Side-chain replacements in a minibinder against putative ripening-related protein 6

Which proteins are involved? The target is putative ripening-related protein 6, possibly shown as a single domain:
MTVNGFQRGESGGGPSECDGRYHDDRLMLAALSTGWYAGGSRCLRMIRVTSTQTGRSVLAQVVDEWDSRRGCRDNIVDTSTAVWAALGLDTNVGEVPVSWSDA
The binder is a helical minibinder of 77 residues, and the starting design reads:
NFARRVTAVVRRMSDEEIERLSERLRPRLQAVVARLGPLEPFRASTEARMLEDALHTIYLVRKARRAARGEPPRRRQ

This is the structural model for those sequences.
Amino acid sequence: MTVNGFQRGESGGGPSECDGRYHDDRLMLAALSTGWYAGGSRCLRMIRVTSTQTGRSVLAQVVDEWDSRRGCRDNIVDTSTAVWAALGLDTNVGEVPVSWSDA
Amino acid sequence: NFARRVTAVVRRMSDEEIERLSERLRPRLQAVVARLGPLEPFRASTEARMLEDALHTIYLVRKARRAARGEPPRRRQ
Repeated sequence: MTVNGFQRGESGGGPSECDGRYHDDRLMLAALSTGWYAGGSRCLRMIRVTSTQTGRSVLAQVVDEWDSRRGCRDNIVDTSTAVWAALGLDTNVGEVPVSWSDA
Repeated sequence: NFARRVTAVVRRMSDEEIERLSERLRPRLQAVVARLGPLEPFRASTEARMLEDALHTIYLVRKARRAARGEPPRRRQ
């Protein structure tokens, strides 16, 4: 799991793929790698993200695609700071292992 | 079913009306999720499932309209 900024001018770049909007980073938000995004079949669907380190889990809404084409990673859940905070994780770590499932 | 009925209604709405509806529904889903707690089953909430289905249906209708206009898919870079 990596951290993403979903607001205008943040690390996420342009508006979210699912709805063409920027989102408040205080919301429980996720972007999924292309294969997991599944052509938008998960757009605005809820997923459950679980820290494999602590066993804590939270719900997050899928709003965006992490484009894994052209040799990018195919196993990324990229989430808002709210998701990190709710899991009790420090964003300065950069990347942490998680599991996820459809909610 | 509910999703089919929502699709029929949303297909009659303008893009602007759909956007306003989405803006009303998104915070409601987030509020329901916040009330469920981290271990509560999401699928046990009828309200949560209905809000999720409505928002996903809106996505599908908007995607179909973009395709009908010949617009390329939007991509996060």

What does the site look like? It mixes charge with grease. The target offers basic residues (Arg21, Arg45, Arg48), acidic ones (Glu17, Asp64, Glu65), a hydrophobic patch around Leu44, Met46 and Leu59, and a loop at Gly39 to Cys43 with exposed backbone. The starting binder meets these mainly with its helices 2, 3 and 4 and its C-terminal tail.

How are the variants judged? Both the structures and the verdicts come from computer modelling of the complex, not from experiments, so real binding remains unknown. Each variant is compared with the running best, the design that holds the lead at that point.

1. Would you expect E19Q/R26A/F42I to destabilise the binder–target complex? No, its stability is predicted to stay about the same, and the starting design remains the running best. On helix 2, Glu19 and Arg26 form salt bridges with the target's Arg21 and Asp19. Gln19 still packs against Arg21 but loses the charge pairing, and Ala26 only grazes it. On helix 3, Phe42 packs on Met46, Leu59 and Ala103; Ile42 keeps Met46 and Ala103 but loses Leu59. One possible reason for the even result is that removing Arg26 also removes a positive charge near Arg21, offsetting the losses.

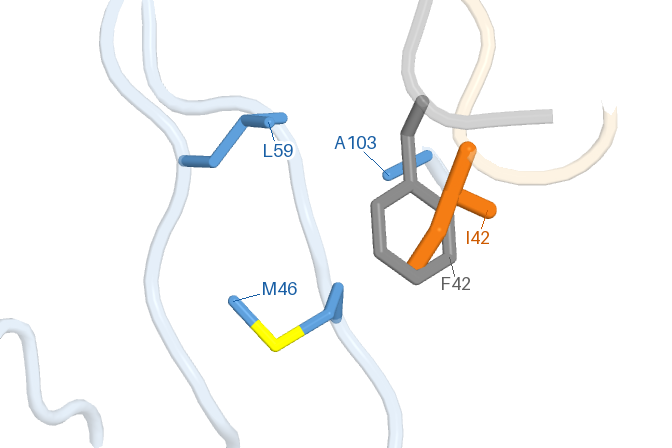
Close-up of F42I, with the old side chain in gray, the new one in orange and the target's Met46, Leu59 and Ala103 in blue. The close-ups each come from a single predicted structure, whose polar contacts are dashed; only those that persist from model to model count as bonds in the text.

2. Does Q30H/L55F/H56F leave the binding affinity of the binder intact? No, affinity is predicted to drop sharply, and the running best is unchanged. In the running best, Gln30 on helix 2 packs on the target's Leu27 and hydrogen-bonds to the backbone of Met28. On helix 4, Leu55 packs on Leu44, while His56 packs on Ser41 and Arg45 and hydrogen-bonds to the backbone of Cys43. The variant's modelled pose is too uncertain to read new contacts from. Phenylalanine's side chain cannot hydrogen-bond as His56 does, which may contribute, but the three replacements cannot be separated.

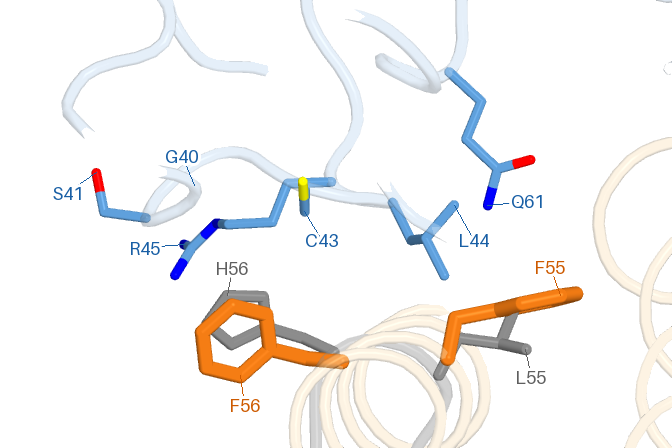
Close-up of H56F and L55F, with the target's Gly40, Ser41, Cys43, Leu44, Arg45 and Gln61.

3. Does the L29W/R75W variant represent an improvement in binding to the target? No, the prediction is a regression, and the running best stays. Trp29, on helix 2, keeps Leu29's packing on the target's Met46 and adds contact with Gln61, including a hydrogen bond. In the C-terminal tail, Trp75 packs on Glu17, Asp19 and Gly20, but the salt bridge from Arg75 to Glu65 is gone. The binder also shifts, and Val33 loses its packing on Leu59. A neutral tryptophan cannot replace arginine's charge pairing, which may explain part of the loss.

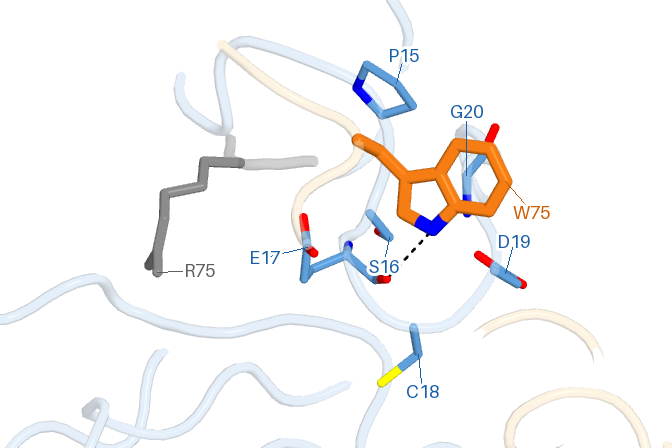
Close-up of R75W, the old binder laid onto the new pose, with the target's Pro15, Ser16, Glu17, Cys18, Asp19 and Gly20.

4. Would you expect P38Y/R43N/R62F to destabilise the complex? Yes, it is likely destabilised, and the running best carries on unchanged. Pro38, in the loop before helix 3, hydrogen-bonds through its own backbone to the target's Arg48; Tyr38 packs on Ala86 instead. Arg43 on helix 3 packs on Ala103, a contact Asn43 does not keep. Arg62 on helix 4 makes only slight contact with Asp19, and Phe62 makes none that lasts. Tyr59 also loses its hydrogen bond to the backbone of Gly39. The shorter Asn43 may simply reach less far, though no single replacement can be blamed.

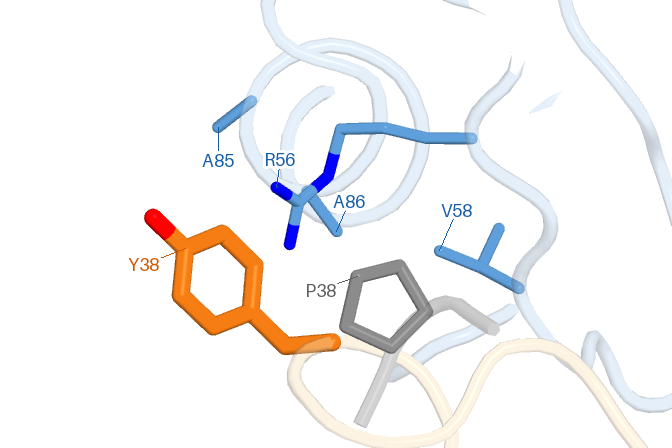
Close-up of P38Y, the old binder laid onto the new pose, with the target's Arg56, Val58, Ala85 and Ala86.

5. Does R43K/E52R leave the binding affinity intact? No, a large drop is predicted, so the running best holds. Glu52 on helix 4 packs on the target's Arg45, forms a salt bridge with it and hydrogen-bonds to the backbone of Met46. Arg43 on helix 3 packs on Ala103. The variant has no reliable pose, so its contacts cannot be described. The likely problem is charge: Arg52 would place a positive group where Arg45 had a negative partner. R43K is the milder swap, but its share is unknown.

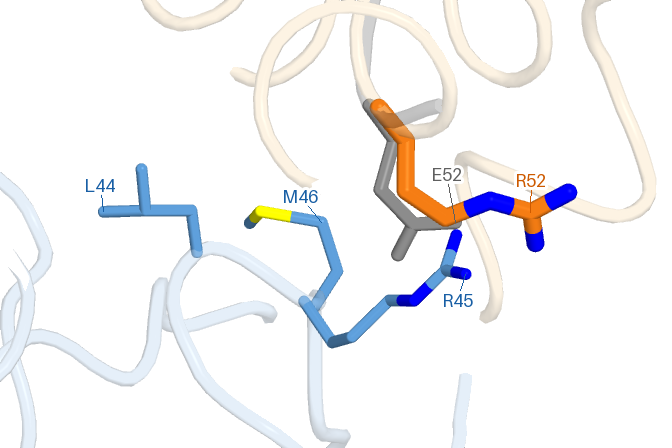
Close-up of E52R, the variant laid onto the earlier design's pose, with the target's Leu44, Arg45 and Met46.

6. Does the H56N variant represent an improvement in binding? No, it is predicted to be a regression, and the running best remains. This is a single replacement on helix 4. Asn56 still hydrogen-bonds to the backbone of the target's Cys43, adds hydrogen bonds to the backbone of Ser41 and to Arg45, and packs on Arg45. It loses His56's packing on Ser41. Elsewhere, Tyr59 loses its hydrogen bond to the backbone of Gly39. Since polar contacts are not lacking at position 56, the smaller, non-aromatic side chain may be what costs binding.

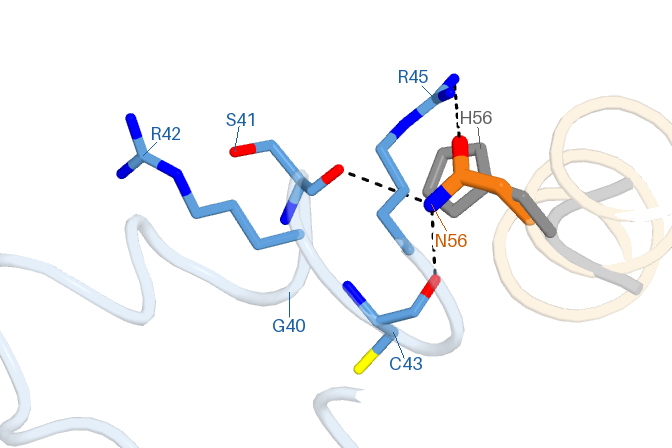
Close-up of H56N, with the target's Gly40, Ser41, Arg42, Cys43 and Arg45.

7. Would you expect E23I/L29F/T57I to destabilise the complex? No, it is likely stabilised, and this variant becomes the running best. On helix 2, Ile23 gives up Glu23's salt bridge with the target's Arg21 and now only brushes it. Phe29 keeps the packing on Met46 and extends it to Gln61. Position 57, on helix 4, has no steady target contact before or after. The broader aromatic face of Phe29 is a plausible source of the gain, but the three replacements arrive together, so the credit stays shared.

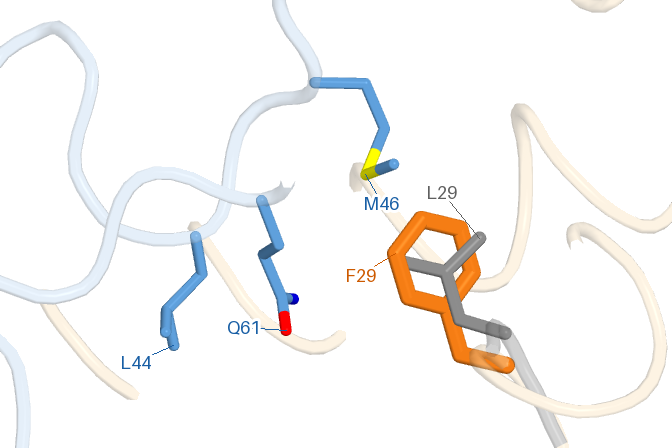
Close-up of L29F, with the target's Leu44, Met46 and Gln61.

8. Does E52L/Y59E/R62Q leave the affinity intact? No, affinity is predicted to fall steeply, and the running best stays in place. All three positions lie on helix 4. Glu52 pairs with the target's Arg45, and Tyr59 packs on Cys18, Gly40 and Cys43, while Arg62 has no steady contact to lose. The new pose is too unsure to interpret. Leu52 has no charge to offer Arg45, and Glu59 swaps an aromatic ring for a smaller charged group; either could plausibly hurt.

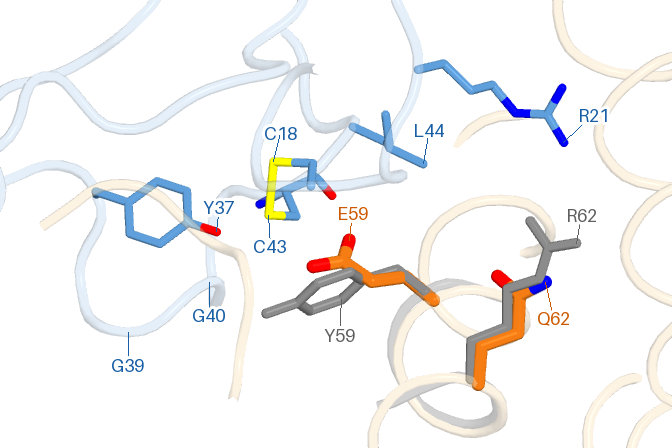
Close-up of Y59E and R62Q, the variant laid onto the earlier design's pose, with the target's Cys18, Arg21, Tyr37, Gly39, Gly40, Cys43 and Leu44.

9. Does the R62Y/K63T variant represent an improvement? No, a severe regression is predicted, and the running best is kept. Both residues sit near the end of helix 4. Lys63 hydrogen-bonds to the backbone of the target's Gly39, whereas Arg62 has no steady contact. No dependable pose emerges for the variant. Threonine is much shorter than lysine and may not reach Gly39, but the effect of Tyr62 cannot be ruled out.

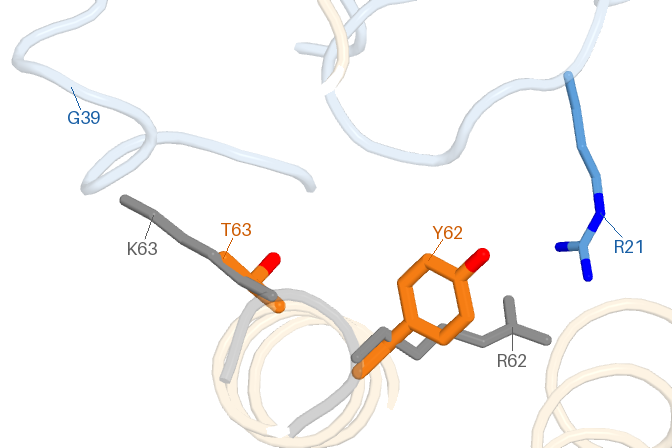
Close-up of K63T and R62Y, with the target's Arg21 and Gly39.

10. Would you expect V33A/E52D/L55Y to destabilise the complex? Yes, strongly so by prediction, and the running best does not change. The binder settles in a different pose. Val33 on helix 2 packs on the target's Met46 and Leu59, but Ala33 meets Arg8. On helix 4, Asp52 pairs with Arg8 rather than Arg45, and Tyr55 merely skims Gly14, Pro15 and Tyr22 where Leu55 packed on Leu44. Asp52 keeps the negative charge on a shorter side chain, so reach may matter as well as charge, though the three changes are entangled.

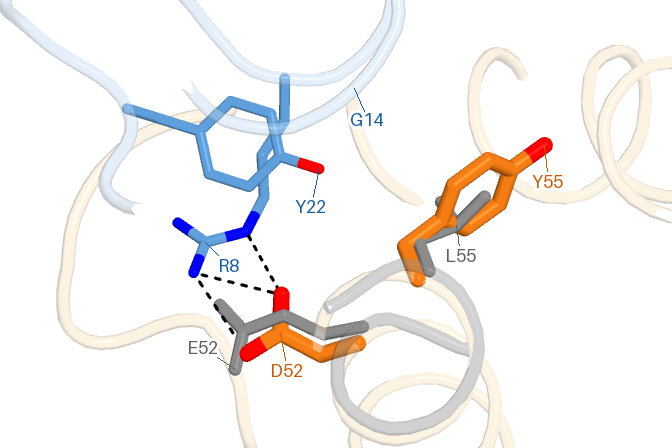
Close-up of E52D and L55Y, the old binder laid onto the new pose, with the target's Arg8, Gly14 and Tyr22.

11. Does R26A/L60E leave the affinity intact? No, affinity is actually predicted to increase, and this variant becomes the running best. In the previous one, Arg26 on helix 2 packs on the target's Arg21 despite the like charges. Ala26 hardly meets Arg21, and the binder's Ser22 gains a hydrogen bond to it. On helix 4, Glu60 only grazes Gly40, where Leu60 had no steady contact. Relief of the repulsion between the two arginines is a reasonable explanation, but L60E may also contribute.

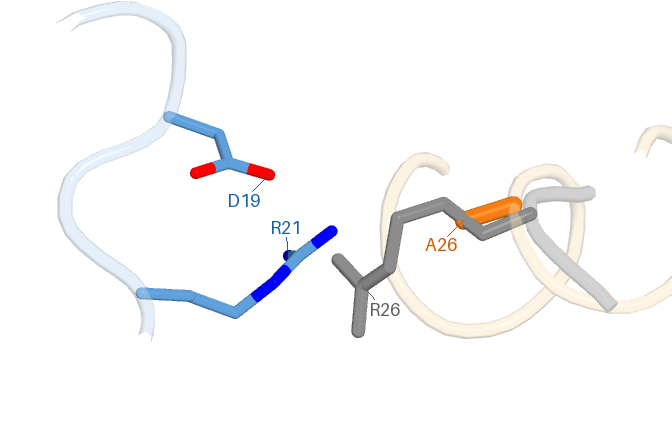
Close-up of R26A, with the target's Asp19 and Arg21.

12. Does the R75Q variant represent an improvement? No, the model predicts a regression, and the running best stands. Arg75, in the C-terminal tail, now packs on the target's Glu17, forms salt bridges with Glu17 and Asp64, and hydrogen-bonds to the backbone of Glu65. Gln75 holds none of these contacts. As this is the only replacement, the loss belongs to it, and glutamine's lack of charge is the likely reason.

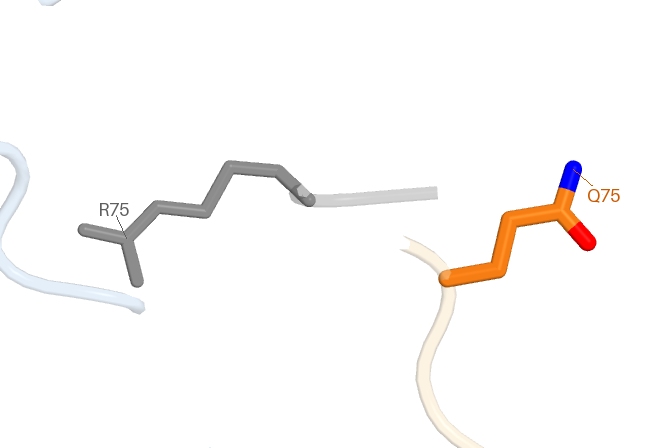
Close-up of R75Q, the old binder laid onto the new pose, with no target residue close enough to be drawn.

13. Would you expect E19R/F42Y/E52Q to destabilise the complex? Yes, a large destabilisation is predicted, and the running best is retained. Glu19 on helix 2 has a salt bridge with the target's Arg21, Phe42 on helix 3 packs on Met46, Leu59 and Ala103, and Glu52 on helix 4 pairs with Arg45. The variant's pose cannot be trusted in detail. Two charge pairings are put at risk, since Arg19 would face a like charge and Gln52 is neutral, which probably matters. Tyr42's part is unclear.

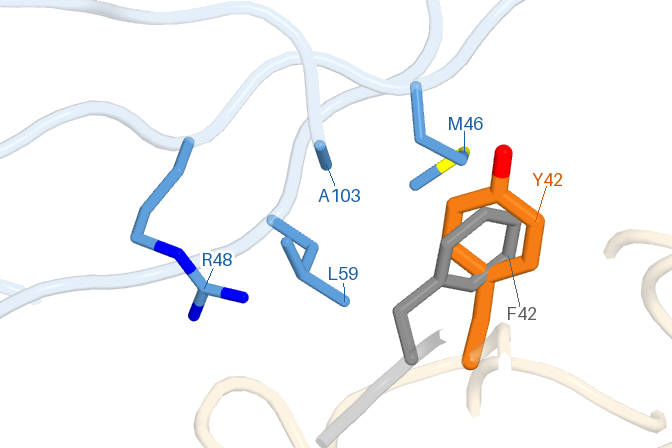
Close-up of F42Y, with the target's Met46, Arg48, Leu59 and Ala103.

14. Does P38G leave the affinity intact? No, a gain in affinity is predicted, and the variant takes over as the running best. In the previous one, Pro38, in the loop before helix 3, has no steady target contact, and Gly38 itself only touches the edge of Leu59. The change shows next door: the binder's Leu39 now packs on the target's Arg48, Leu59 and Ala103. Glycine is more flexible than proline, which may let Leu39 settle there. With one replacement made, the predicted gain is its own.

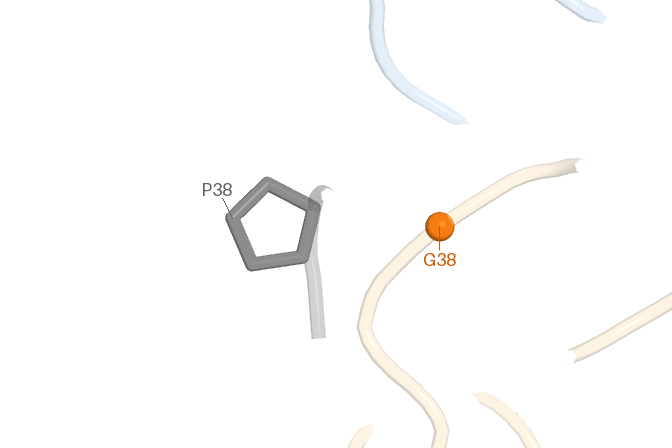
Close-up of P38G, with no target residue close enough to be drawn.

15. Does the Q77W variant represent an improvement? No; predicted binding is neither better nor worse, and the running best stays as it is. Gln77, the last residue of the tail, has only a fleeting contact with the target's Arg70, and Trp77 has no steady one. With so little interface at this position, a larger aromatic side chain seems to have nothing to work with.

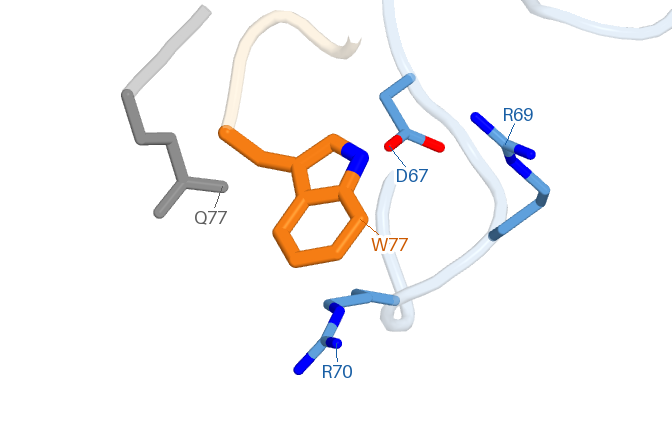
Close-up of Q77W, with the target's Asp67, Arg69 and Arg70.

16. Would you expect E52K to destabilise the complex? Yes, severely, according to the prediction, and the running best is unaltered. Glu52 on helix 4 still packs on the target's Arg45, forms a salt bridge with it and hydrogen-bonds to the backbone of Met46. The model finds no convincing pose with Lys52. This replacement stands alone, so the loss is its own, and setting a positive charge against Arg45 is the probable cause.

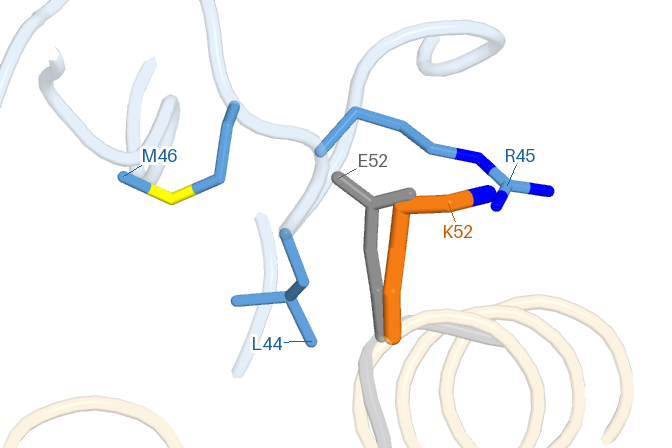
Close-up of E52K, the variant laid onto the earlier design's pose, with the target's Leu44, Arg45 and Met46.

17. Does R75M leave the affinity intact? Yes, affinity is predicted to be about the same, and the running best is not replaced. In this running best, Arg75 no longer has a steady target contact, so there is little for methionine to lose. Met75 lightly touches the target's Glu17, and Arg43 regains packing on Ala103, with no clear net effect.

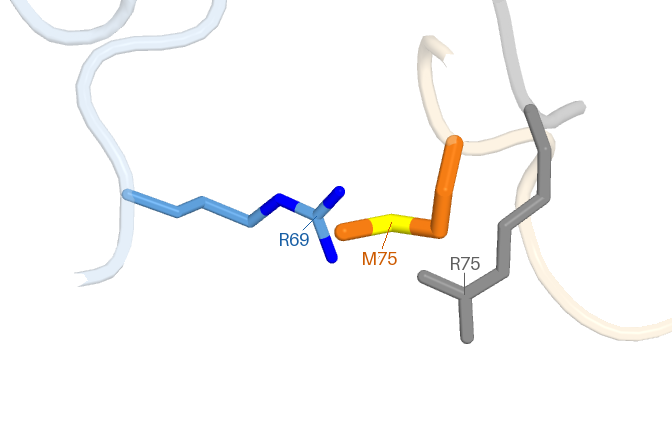
Close-up of R75M, with the target's Arg69.

Which design finishes ahead? It is the starting design with E23I, R26A, L29F, P38G, T57I and L60E, predicted to bind far better than the start, with a confidently modelled interface:
NFARRVTAVVRRMSDEEIERLSIRLAPRFQAVVARLGGLEPFRASTEARMLEDALHIIYEVRKARRAARGEPPRRRQ

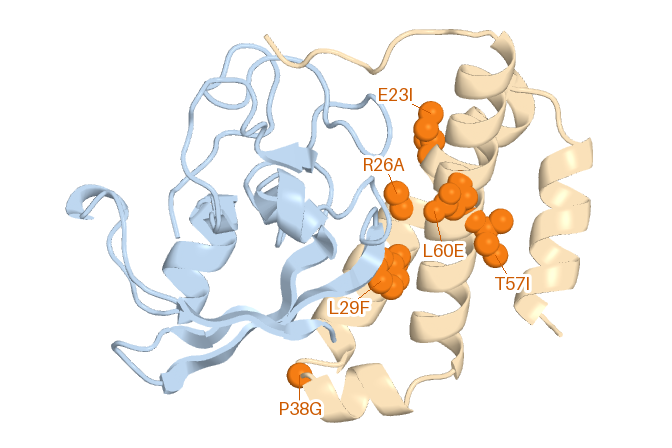
The whole final complex, with the target in pale blue, the binder in pale orange and the side chains that differ from the start as orange spheres.

What does this target want from a binder? The predictions favor a negative side chain of glutamate's length at position 52, facing the target's Arg45. Every replacement tried there goes with a large predicted loss, and E52K shows it alone. Position 56 favors histidine over asparagine. Nearby, Leu55 on Leu44, Tyr59 against the Gly40 and Cys43 loop, and Lys63 at the backbone of Gly39 look worth keeping, though they were only changed alongside other residues.

What suits the hydrophobic patch? Phe29, Leu39 and Phe42 cover Met46, Leu59 and Ala103 in the final model. Glycine at position 38 is favored on its own evidence, while the benefit of Phe29 is tied to its companions.

And what is best avoided? Mainly positive charge facing the target's arginines: it is clearly unfavorable at position 52, and probably so at positions 19 and 26, where other edits came along. In the tail, arginine at position 75 helps when it reaches the target's acidic residues, but matters little once that contact is gone. Larger side chains at the margins, as at position 77, promise little.